# Tuning an antibody against an SRCR domain of human M160

The target was a scavenger receptor cysteine-rich (SRCR) domain from the human protein M160, and the binder was an antibody Fv.

Target sequence: IRVRGGDTECSGRVEIWHAGSWGTVCDDSWDLAEAEVVCQQLGCGSALAALRDASFGQGTGTIWLDDMRCKGNESFLWDCHAKPWGQSDCGHKEDAGVRCS

Starting antibody: VH: QVQLVESGGGVVRPGRSLRLSCAASGFTLIGYRMNWVRQAPGKGLEWVAYIGFFFGVTYYRDSVKGRFTISRDDSKNTLYLQMNSLRTEDTAVYYCARLPVYIIGKKGPEPDEDVWGLGTTVTVSS VL: DIVMTQSPLSLSVTPGEPASISCRSSQSLLLIEPYSFLDWYLQKPGHSPQLLIYLGSNRASGVPDRFSGSGSGTEYTLKISRVEAEDVGVYYCMQEFKIPPTFGQGTKLEIK

Folding the sequences together gives this model.
């Protein structure tokens, strides 16, 4: 997992390595619980903002995860409930982002 | 109604301990980043500590680090500040606060509300 | 730590007149245009602080439209278009861009 397009290593569009390529996450149901999981997974402390609508710019490739529903304490983003890998009706205008501490 | 109520303040000598409590009603603490903010007599606001959502990651201002511990009890919906090795410079009104965090999209950020308690007074003097 | 510097520290205003308070940060607070991690609070006499403006320019719920926030980067301004008696108190800017969160020194607003 990584972030891109932000001003720090702890801010940006969320990208996931899966099946040999980097892809993005759709912002459907994207809120602070999901952002918290990403920030902890990155070692970036607690989430300060969850960003929708490609606020850090559009990514490319496959939208790997969609309709994320995290409790907020999962060890990895892909441990949250979501649609199956690669199943998304989103475009890159809907790429999710975070700002961590 | 959303409310925070602090308790546990008092007058103590330097080197002693106090535990502040903050009871929340109208919302569940675990879903929010919770803060302690203090205000010395006649002075401005000073952030002390926060505890993050769900994971409960804690952060402290340098002058209290190692002496103060922020925690919460989710079953009692109560935030705590354990203050050890108190110093005269810790004298202040201590506020429990839910400060905003943000969800940002093309419709702009969602409107947010802060919640503050009334404060509890801690006086550290010989 | 990010230093927040307010100006003026004290302000005396005739009712109905405008007021303006500036806040300067020692480094940029910009998250992403137009949003900055800069909030404004009012502490009325004898009360706890209350949020007025968040993310630089967004009014909190229940805040009258005579209050407005503006600025970006390192310079921010809170304006009150027509001061009312209920606006008396101390105004603080606050940043959450970097830990630790820090407040300005406060600006005391009084009515003449």
């Amino acid at each position: 997992i990584r972030v891109r397009g932000g001003d720090t290593e702890c801010s940006g569009r969320v990208e996931i390595w899966h099946a040999g390529s980097w892809g993005t996450v759709c912002d459907d149901s994207w809120d602070l619980a999901e952002a918290e999981v990403v920030c902890q997974q990155l070692g970036c402390g607690s989430a300060l903002a969850a960003l929708r609508d490609a606020s850090f710019g559009q990514g490319t490739g496959t939208i790997w995860l969609d309709d994320m529903r995290c409790k907020g304490n999962e060890s990895f983003l892909w441990d949250c409930h979501a649609k199956p890998w690669g199943q998304s009706d989103c475009g890159h205008k809907e790429d999710a982002g975070v700002r961590c501490s | 109604q959303v409310q925070l109520v602090e308790s546990g303040g008092g007058v103590v000598r330097p080197g002693r301990s106090l535990r502040l409590s903050c009871a929340a009603s109208g919302f569940t603490l675990i879903g929010y980043r919770m803060n302690w903010v203090r205000q010395a007599p006649g002075k401005g606001l000073e952030w002390v500590a926060y505890i993050g959502f769900f994971f409960g990651v804690t952060y402290y201002r340098d002058s209290v680090k190692g002496r103060f511990t922020i925690s919460r009890d989710d079953s009692k919906n109560t935030l705590y500040l354990q203050m050890n090795s108190l110093r005269t410079e810790d004298t202040a009104v201590y506020y429990c606060a839910r400060l905003p965090v943000y969800i940002i999209g093309k419709k702009g950020p969602e409107p947010d509300e802060d919640v503050w308690g009334l404060g509890t007074t801690v006086t550290v003097s010989s | 730590d990010i230093v927040m510097t307010q100006s003026p520290l004290s302000l005396s205003v005739t009712p109905g007149e405008p007021a303006s308070i500036s806040c300067r940060s020692s480094q940029s607070l910009l998250l992403i245009e137009p949003y900055s991690f800069l909030d404004w609070y009012l502490q009325k006499p004898g009360h706890s602080p209350q949020l007025l403006i968040y993310l630089g320019s967004n009014r909190a719920s229940g805040v009258p439209d005579r209050f407005s926030g503006s600025g970006s980067g390192t310079e921010y301004t809170l304006k009150i278009s027509r001061v009312e008696a209920e606006d008396v108190g101390v105004y603080y800017c606050m940043q959450e861009f970097k830990i630790p969160p820090t407040f300005g020194q406060g600006t005391k607003l009084e009515i003449k």

The site on the target spanned a strand from L48 to L51, a helix carrying L32, E36 and Q40, another strand bearing R99, and nearby loops. Antibody residues are marked HC (heavy chain) or LC (light chain) and numbered sequentially along each chain, while unmarked residues belong to the target. All structures and outcomes here were computed, and none was tested experimentally.

## The central strand and its surroundings

The first variant combined HC V101A, HC Y102F and LC F37W. HC V101 touched L32, HC Y102 made backbone hydrogen bonds with L48 and A50, and LC F37 lay against L48 and R99. Predicted affinity decreased, so the start remained the parent sequence. Both HC positions kept their contacts, but LC W37 traded R99 for A49, and HC I103 lost L32. The bulkier ring or the smaller alanine may have loosened the fit.

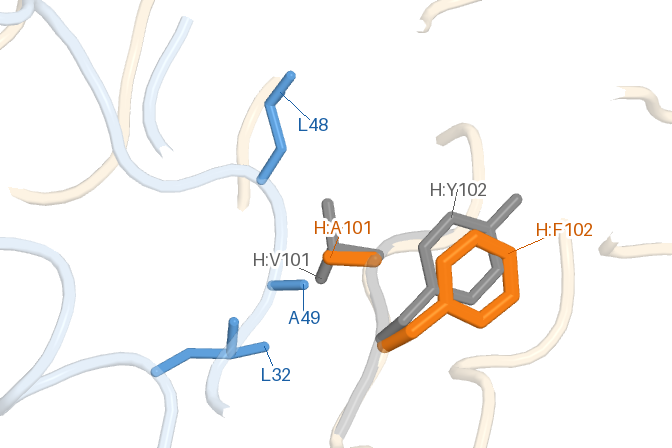
HC Y102F and HC V101A near L32, L48 and A49, with old side chains gray, new ones orange and target residues blue. Throughout, dashed lines are the polar contacts of just the one model drawn; the description keeps to bonds found in a majority of the models.

Next came HC V57H, HC E110Q and LC L30H, at positions that grazed Q40, R52 and D7, respectively. Computed binding held steady, and none was kept. HC H57 hydrogen-bonded to Q40, HC Q110 met L32, and LC H30 had no lasting contact. Losses elsewhere, including the backbone bond from HC Y102 to L48, may have offset the gains.

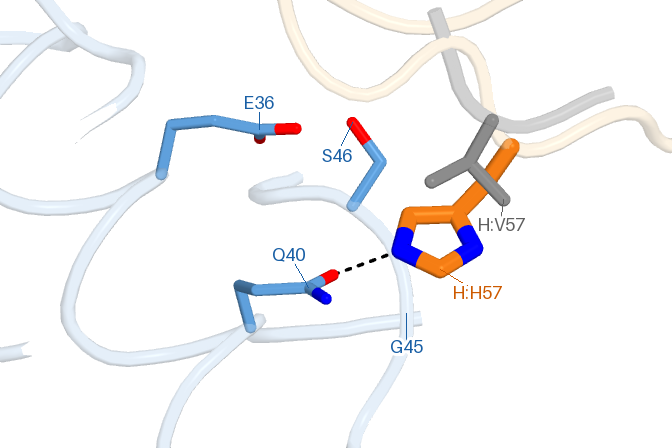
HC V57H with E36, Q40, G45 and S46.

LC F97Y added a hydroxyl to a residue that rested against R99 and shared a backbone hydrogen bond with it. Predicted affinity increased, and this became the parent sequence. The tyrosine kept the backbone bond and hydrogen-bonded to D7, suggesting that a polar tip suited this charged corner.

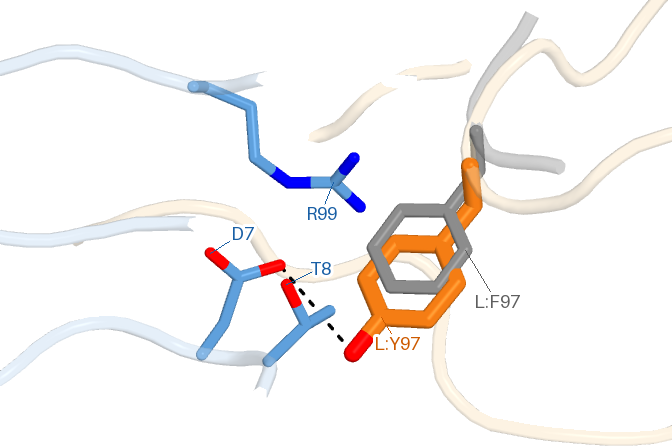
LC F97Y with D7, T8 and R99.

## Along the HC CDR3 loop

HC F55K, HC I104Y and LC L31D were tried together. HC F55 touched E36, Q40 and N73, while LC L31 touched F56 and R99. HC I104 lay against L51 and paired its backbone with A50 and R52. Computed binding fell sharply, and the variant was dropped. The antibody could not be placed reliably, so contacts offered no explanation, though adding charge or bulk at these nonpolar positions may have been costly.

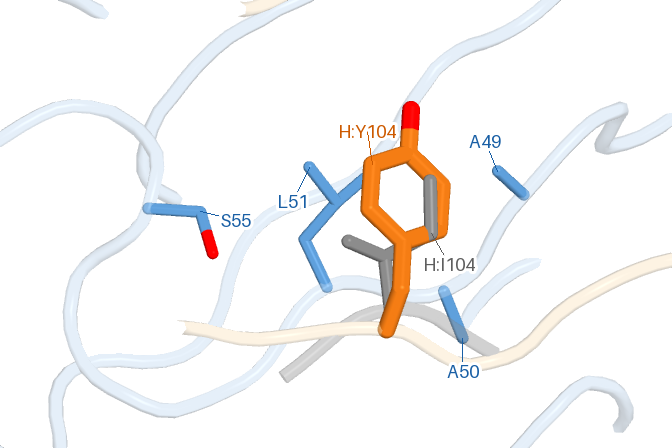
HC I104Y with A49, A50, L51 and S55.

HC I103V shortened a side chain that touched D31, L32 and R52. Predicted affinity was essentially unchanged, and isoleucine stayed. Valine reached the same residues, so the extra carbon was probably dispensable.

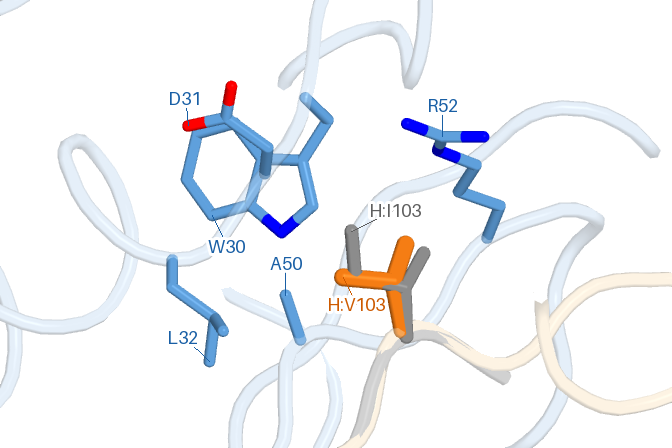
HC I103V among W30, D31, L32, A50 and R52.

Another variant carried HC G52A, HC Y59V and HC I104E. HC G52 brushed S46, HC Y59 contacted G45, and HC I104 held the strand beside L51. The set was expected to hurt binding badly and was discarded. No dependable binding geometry emerged. Both variants altering HC I104 fared this way, which suggested a need for an aliphatic side chain there, although neither isolated it.

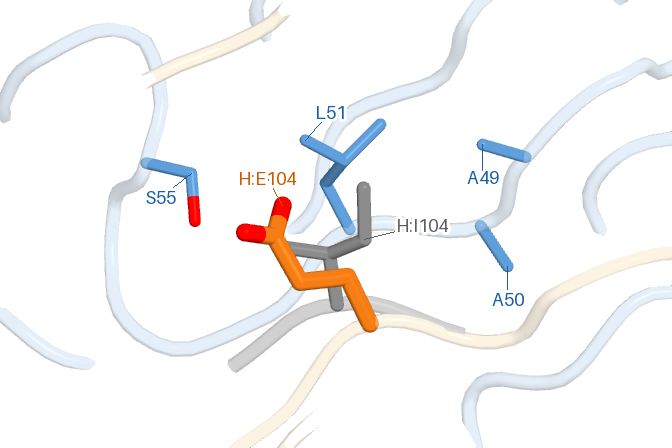
HC I104E with A49, A50, L51 and S55.

HC F54G, HC V101Q and LC I32V followed. HC F54 lay along K71, G72 and N73, HC V101 touched L32 and L48, and LC I32 touched S55 and F56. The combination was computed to be neutral, leaving the parent sequence in place. HC G54 only skimmed its loop, HC Q101 retained L32, and LC V32 added L51. Either the HC F54 ring mattered little or the other changes compensated.

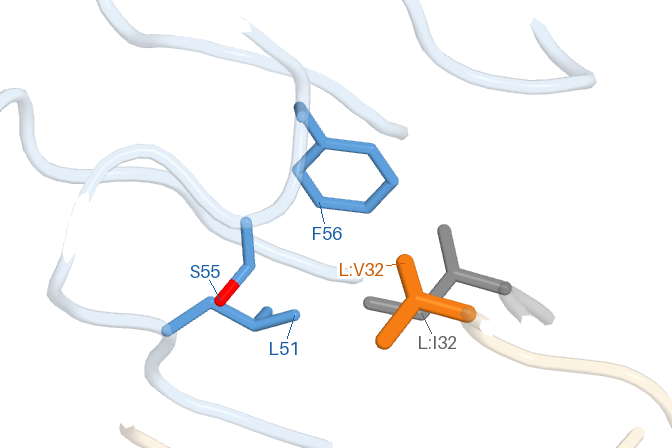
LC I32V with L51, S55 and F56.

## The helix and the R99 patch

HC F53M and LC F37L replaced aromatic rings, the first against L32, E36 and A47, the second against L48 and R99. Computed binding went up, and both mutations were carried forward. HC M53 retained E36 and LC L37 retained L48, while HC R33 gained a hydrogen bond to S101 and LC Y97 reached T8. Slimmer nonpolar side chains may have let their neighbors settle, but neither mutation could be credited alone.

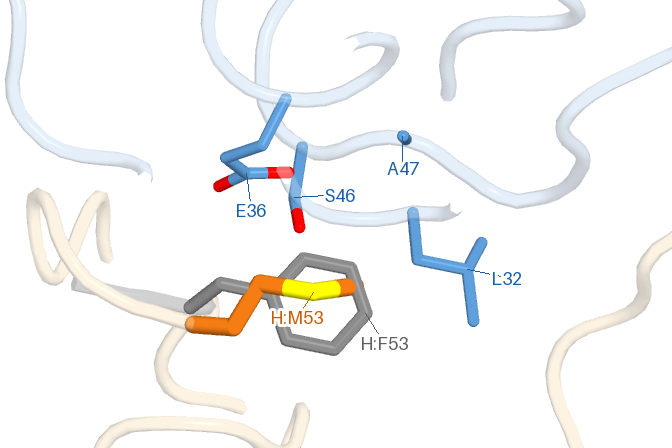
HC F53M with L32, E36, S46 and A47.

LC Y97E replaced the tyrosine that hydrogen-bonded to D7, touched T8 and shared a backbone bond with R99. Predicted affinity hardly moved, so tyrosine remained. Glutamate kept the backbone bond and formed a salt bridge with R99, but it also sat near the negatively charged D7. Attraction and repulsion plausibly canceled.

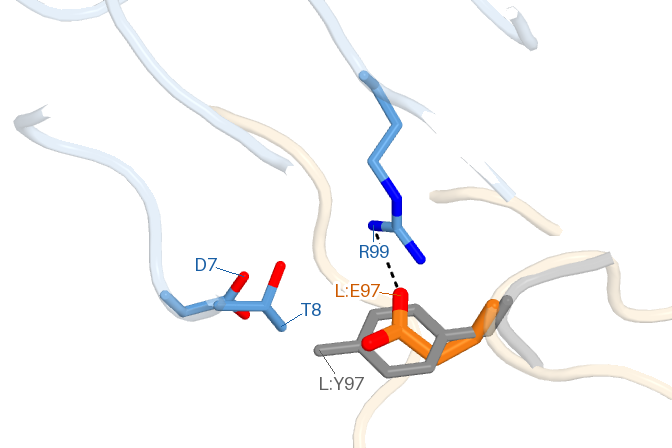
LC Y97E with D7, T8 and R99.

The next variant joined HC M53R, HC V101Y and LC L31R. The methionine had touched E36, the valine L32 and L48, and the leucine F56 and R99. These mutations were computed to be strongly unfavorable and were not kept. The modeled placement was too uncertain to interpret. As with LC L31D, a charge at that position accompanied a large predicted loss, though the bulkier HC residues could also have been responsible.

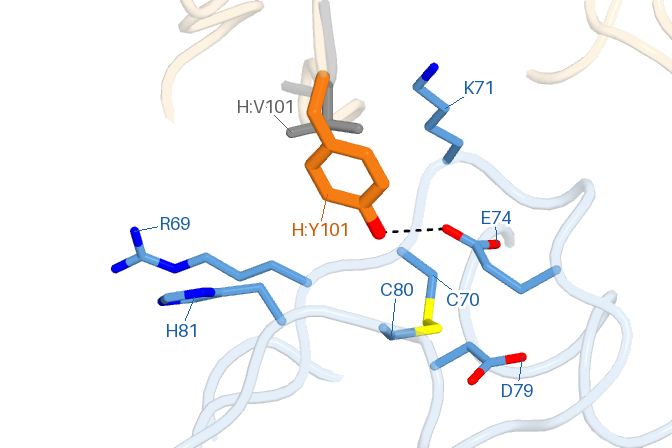
HC V101Y with R69, K71, E74, D79 and H81, with the old binder laid onto the new pose.

## Around L48

HC V101Q, HC Y102F and HC D112T all lay in HC CDR3. HC V101 contacted L32 and L48, HC Y102 paired its backbone with L48 and A50, and HC D112 had no stable target contact. Predicted affinity rose, and all three entered the parent sequence. HC Q101 kept L32 and hydrogen-bonded to the A47 backbone. HC F102 preserved the strand pairing and leaned on L48, while HC T112 grazed L32. The glutamine's amide may have helped by satisfying a backbone polar group. However, HC V101Q and HC Y102F had each appeared earlier in variants with no predicted gain, so context or HC D112T could have mattered.

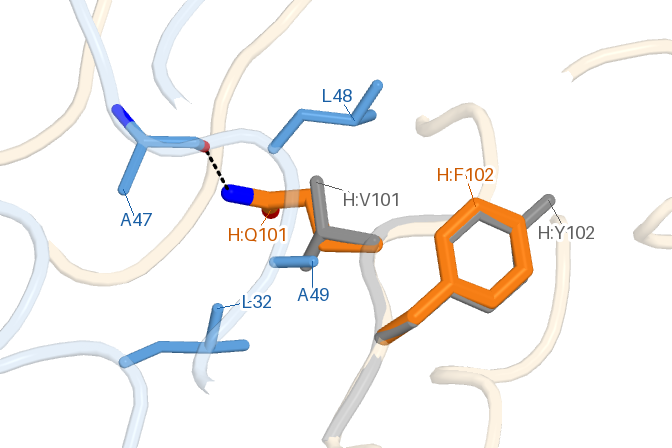
HC Y102F and HC V101Q with L32, A47, L48 and A49.

HC Y50H was paired with HC F102W. The tyrosine touched S46 and hydrogen-bonded to S101, while the phenylalanine held the strand at L48 and A50. Computed binding dipped slightly, and the parent sequence stood. HC W102 kept the same contacts, but HC H50 scarcely reached S101, making the shorter histidine the likelier cause.

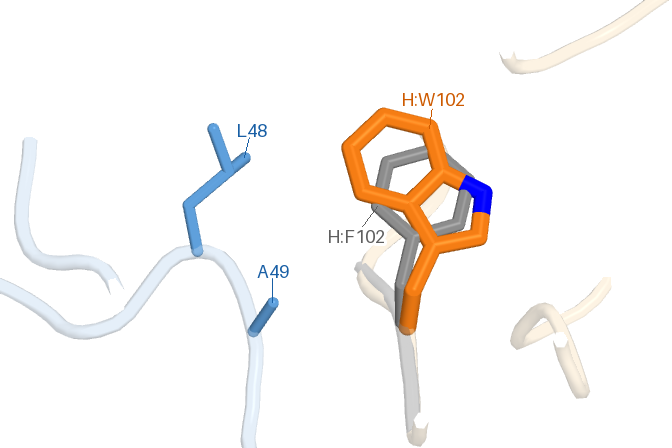
HC F102W with L48 and A49.

LC L37E put a charge where leucine had rested against L48. It was expected to hurt binding, and leucine was retained. Glutamate formed a salt bridge with R99 but gave up L48. The ion pair apparently did not repay the lost nonpolar contact and the cost of stripping water from a charge.

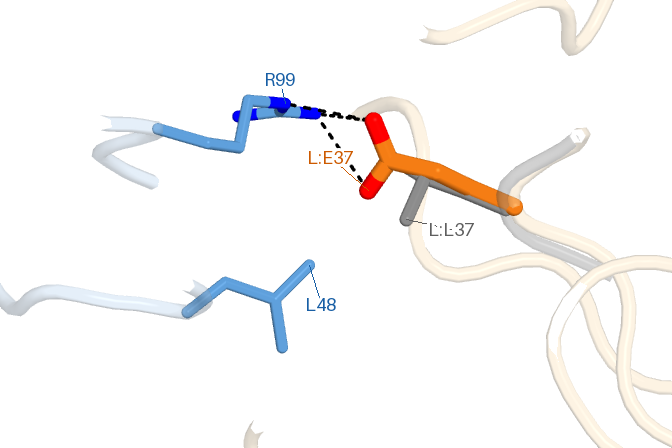
LC L37E with L48 and R99.

## HC CDR2 and the flanking loops

HC F55R, HC F102Y and HC I103V were combined. HC F55 touched E36, Q40 and N73, HC F102 held L48 and A50, and HC I103 touched D31 and R52. Predicted affinity stayed about level, and the variant was not adopted. HC R55 made no persistent contact, HC Y102 kept the strand contacts, and HC V103 retained only R52. New hydrogen bonds from HC R33 and HC Y50 may have compensated, or the HC F55 ring was not essential.

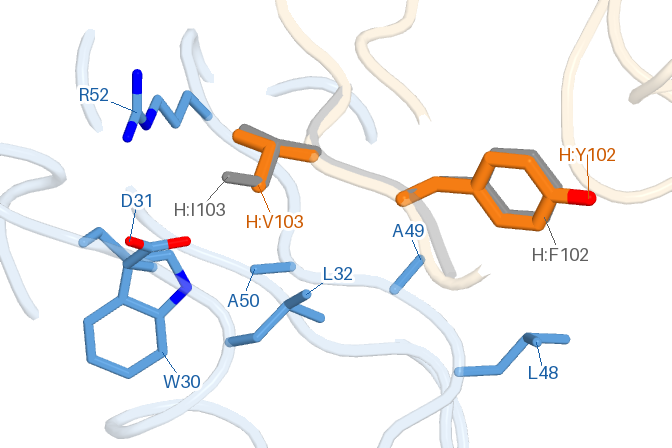
HC F102Y and HC I103V with D31, L32, L48, A50 and R52.

HC F55P came with LC Y97F. The HC ring lay against E36, Q40 and N73, while the LC tyrosine contacted D7, T8 and R99. Computed binding dropped steeply, and both mutations were rejected. HC P55 lost its hold on the target, LC F97 kept R99 but left D7 and T8, and HC Q101 lost its bond to A47. Since arginine had been tolerated at HC position 55, proline's backbone constraint was a likelier problem than loss of the ring, probably compounded by removing the LC hydroxyl.

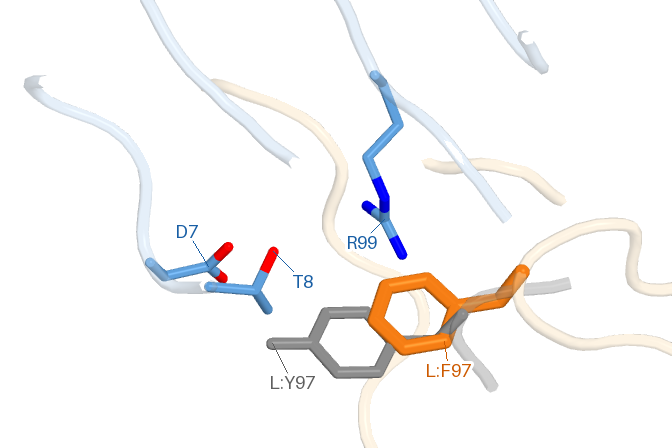
LC Y97F with D7, T8 and R99.

## The whole interface

The best design carried HC F53M, HC V101Q, HC Y102F, HC D112T, LC F37L and LC F97Y. Its predicted binding was far better than the start's, and its interface was modeled with confidence.

Final sequence: VH: QVQLVESGGGVVRPGRSLRLSCAASGFTLIGYRMNWVRQAPGKGLEWVAYIGMFFGVTYYRDSVKGRFTISRDDSKNTLYLQMNSLRTEDTAVYYCARLPQFIIGKKGPEPTEDVWGLGTTVTVSS VL: DIVMTQSPLSLSVTPGEPASISCRSSQSLLLIEPYSLLDWYLQKPGHSPQLLIYLGSNRASGVPDRFSGSGSGTEYTLKISRVEAEDVGVYYCMQEYKIPPTFGQGTKLEIK

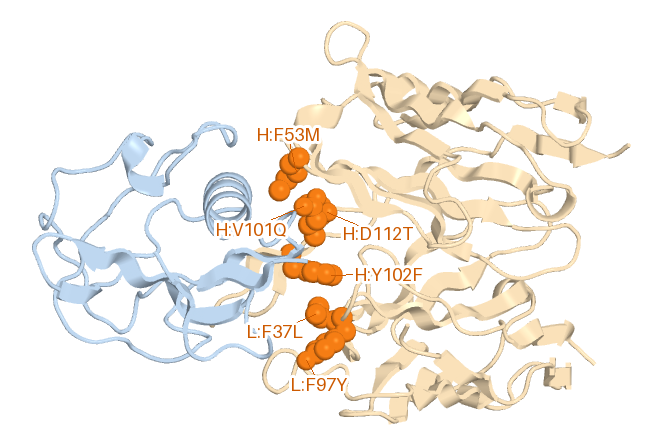
The final complex, with the target pale blue, the binder pale orange and side chains that differ from the start as orange spheres.

The predictions favored an HC CDR3 loop that paired its backbone with L48, A50 and R52 through HC positions 102 and 104. Every aromatic tried at HC 102 could maintain that pairing, while HC 104 appeared to prefer isoleucine against L51. HC 103 accepted isoleucine or valine, and glutamine at HC 101 could reach the A47 backbone.

Around this core, they favored methionine at HC 53 beside the helix, tyrosine at HC 50 near S101, and leucines at LC 31 and LC 37 against F56 and L48, respectively. LC 97 did best with a polar tip, and tyrosine there gave the only predicted gain traced to a single mutation.

The predictions argued against trading the LC 37 contact with L48 for a salt bridge. Less certainly, because these mutations came in groups, they also disfavored charge at LC 31, tyrosine or glutamate at HC 104, and proline at HC 55.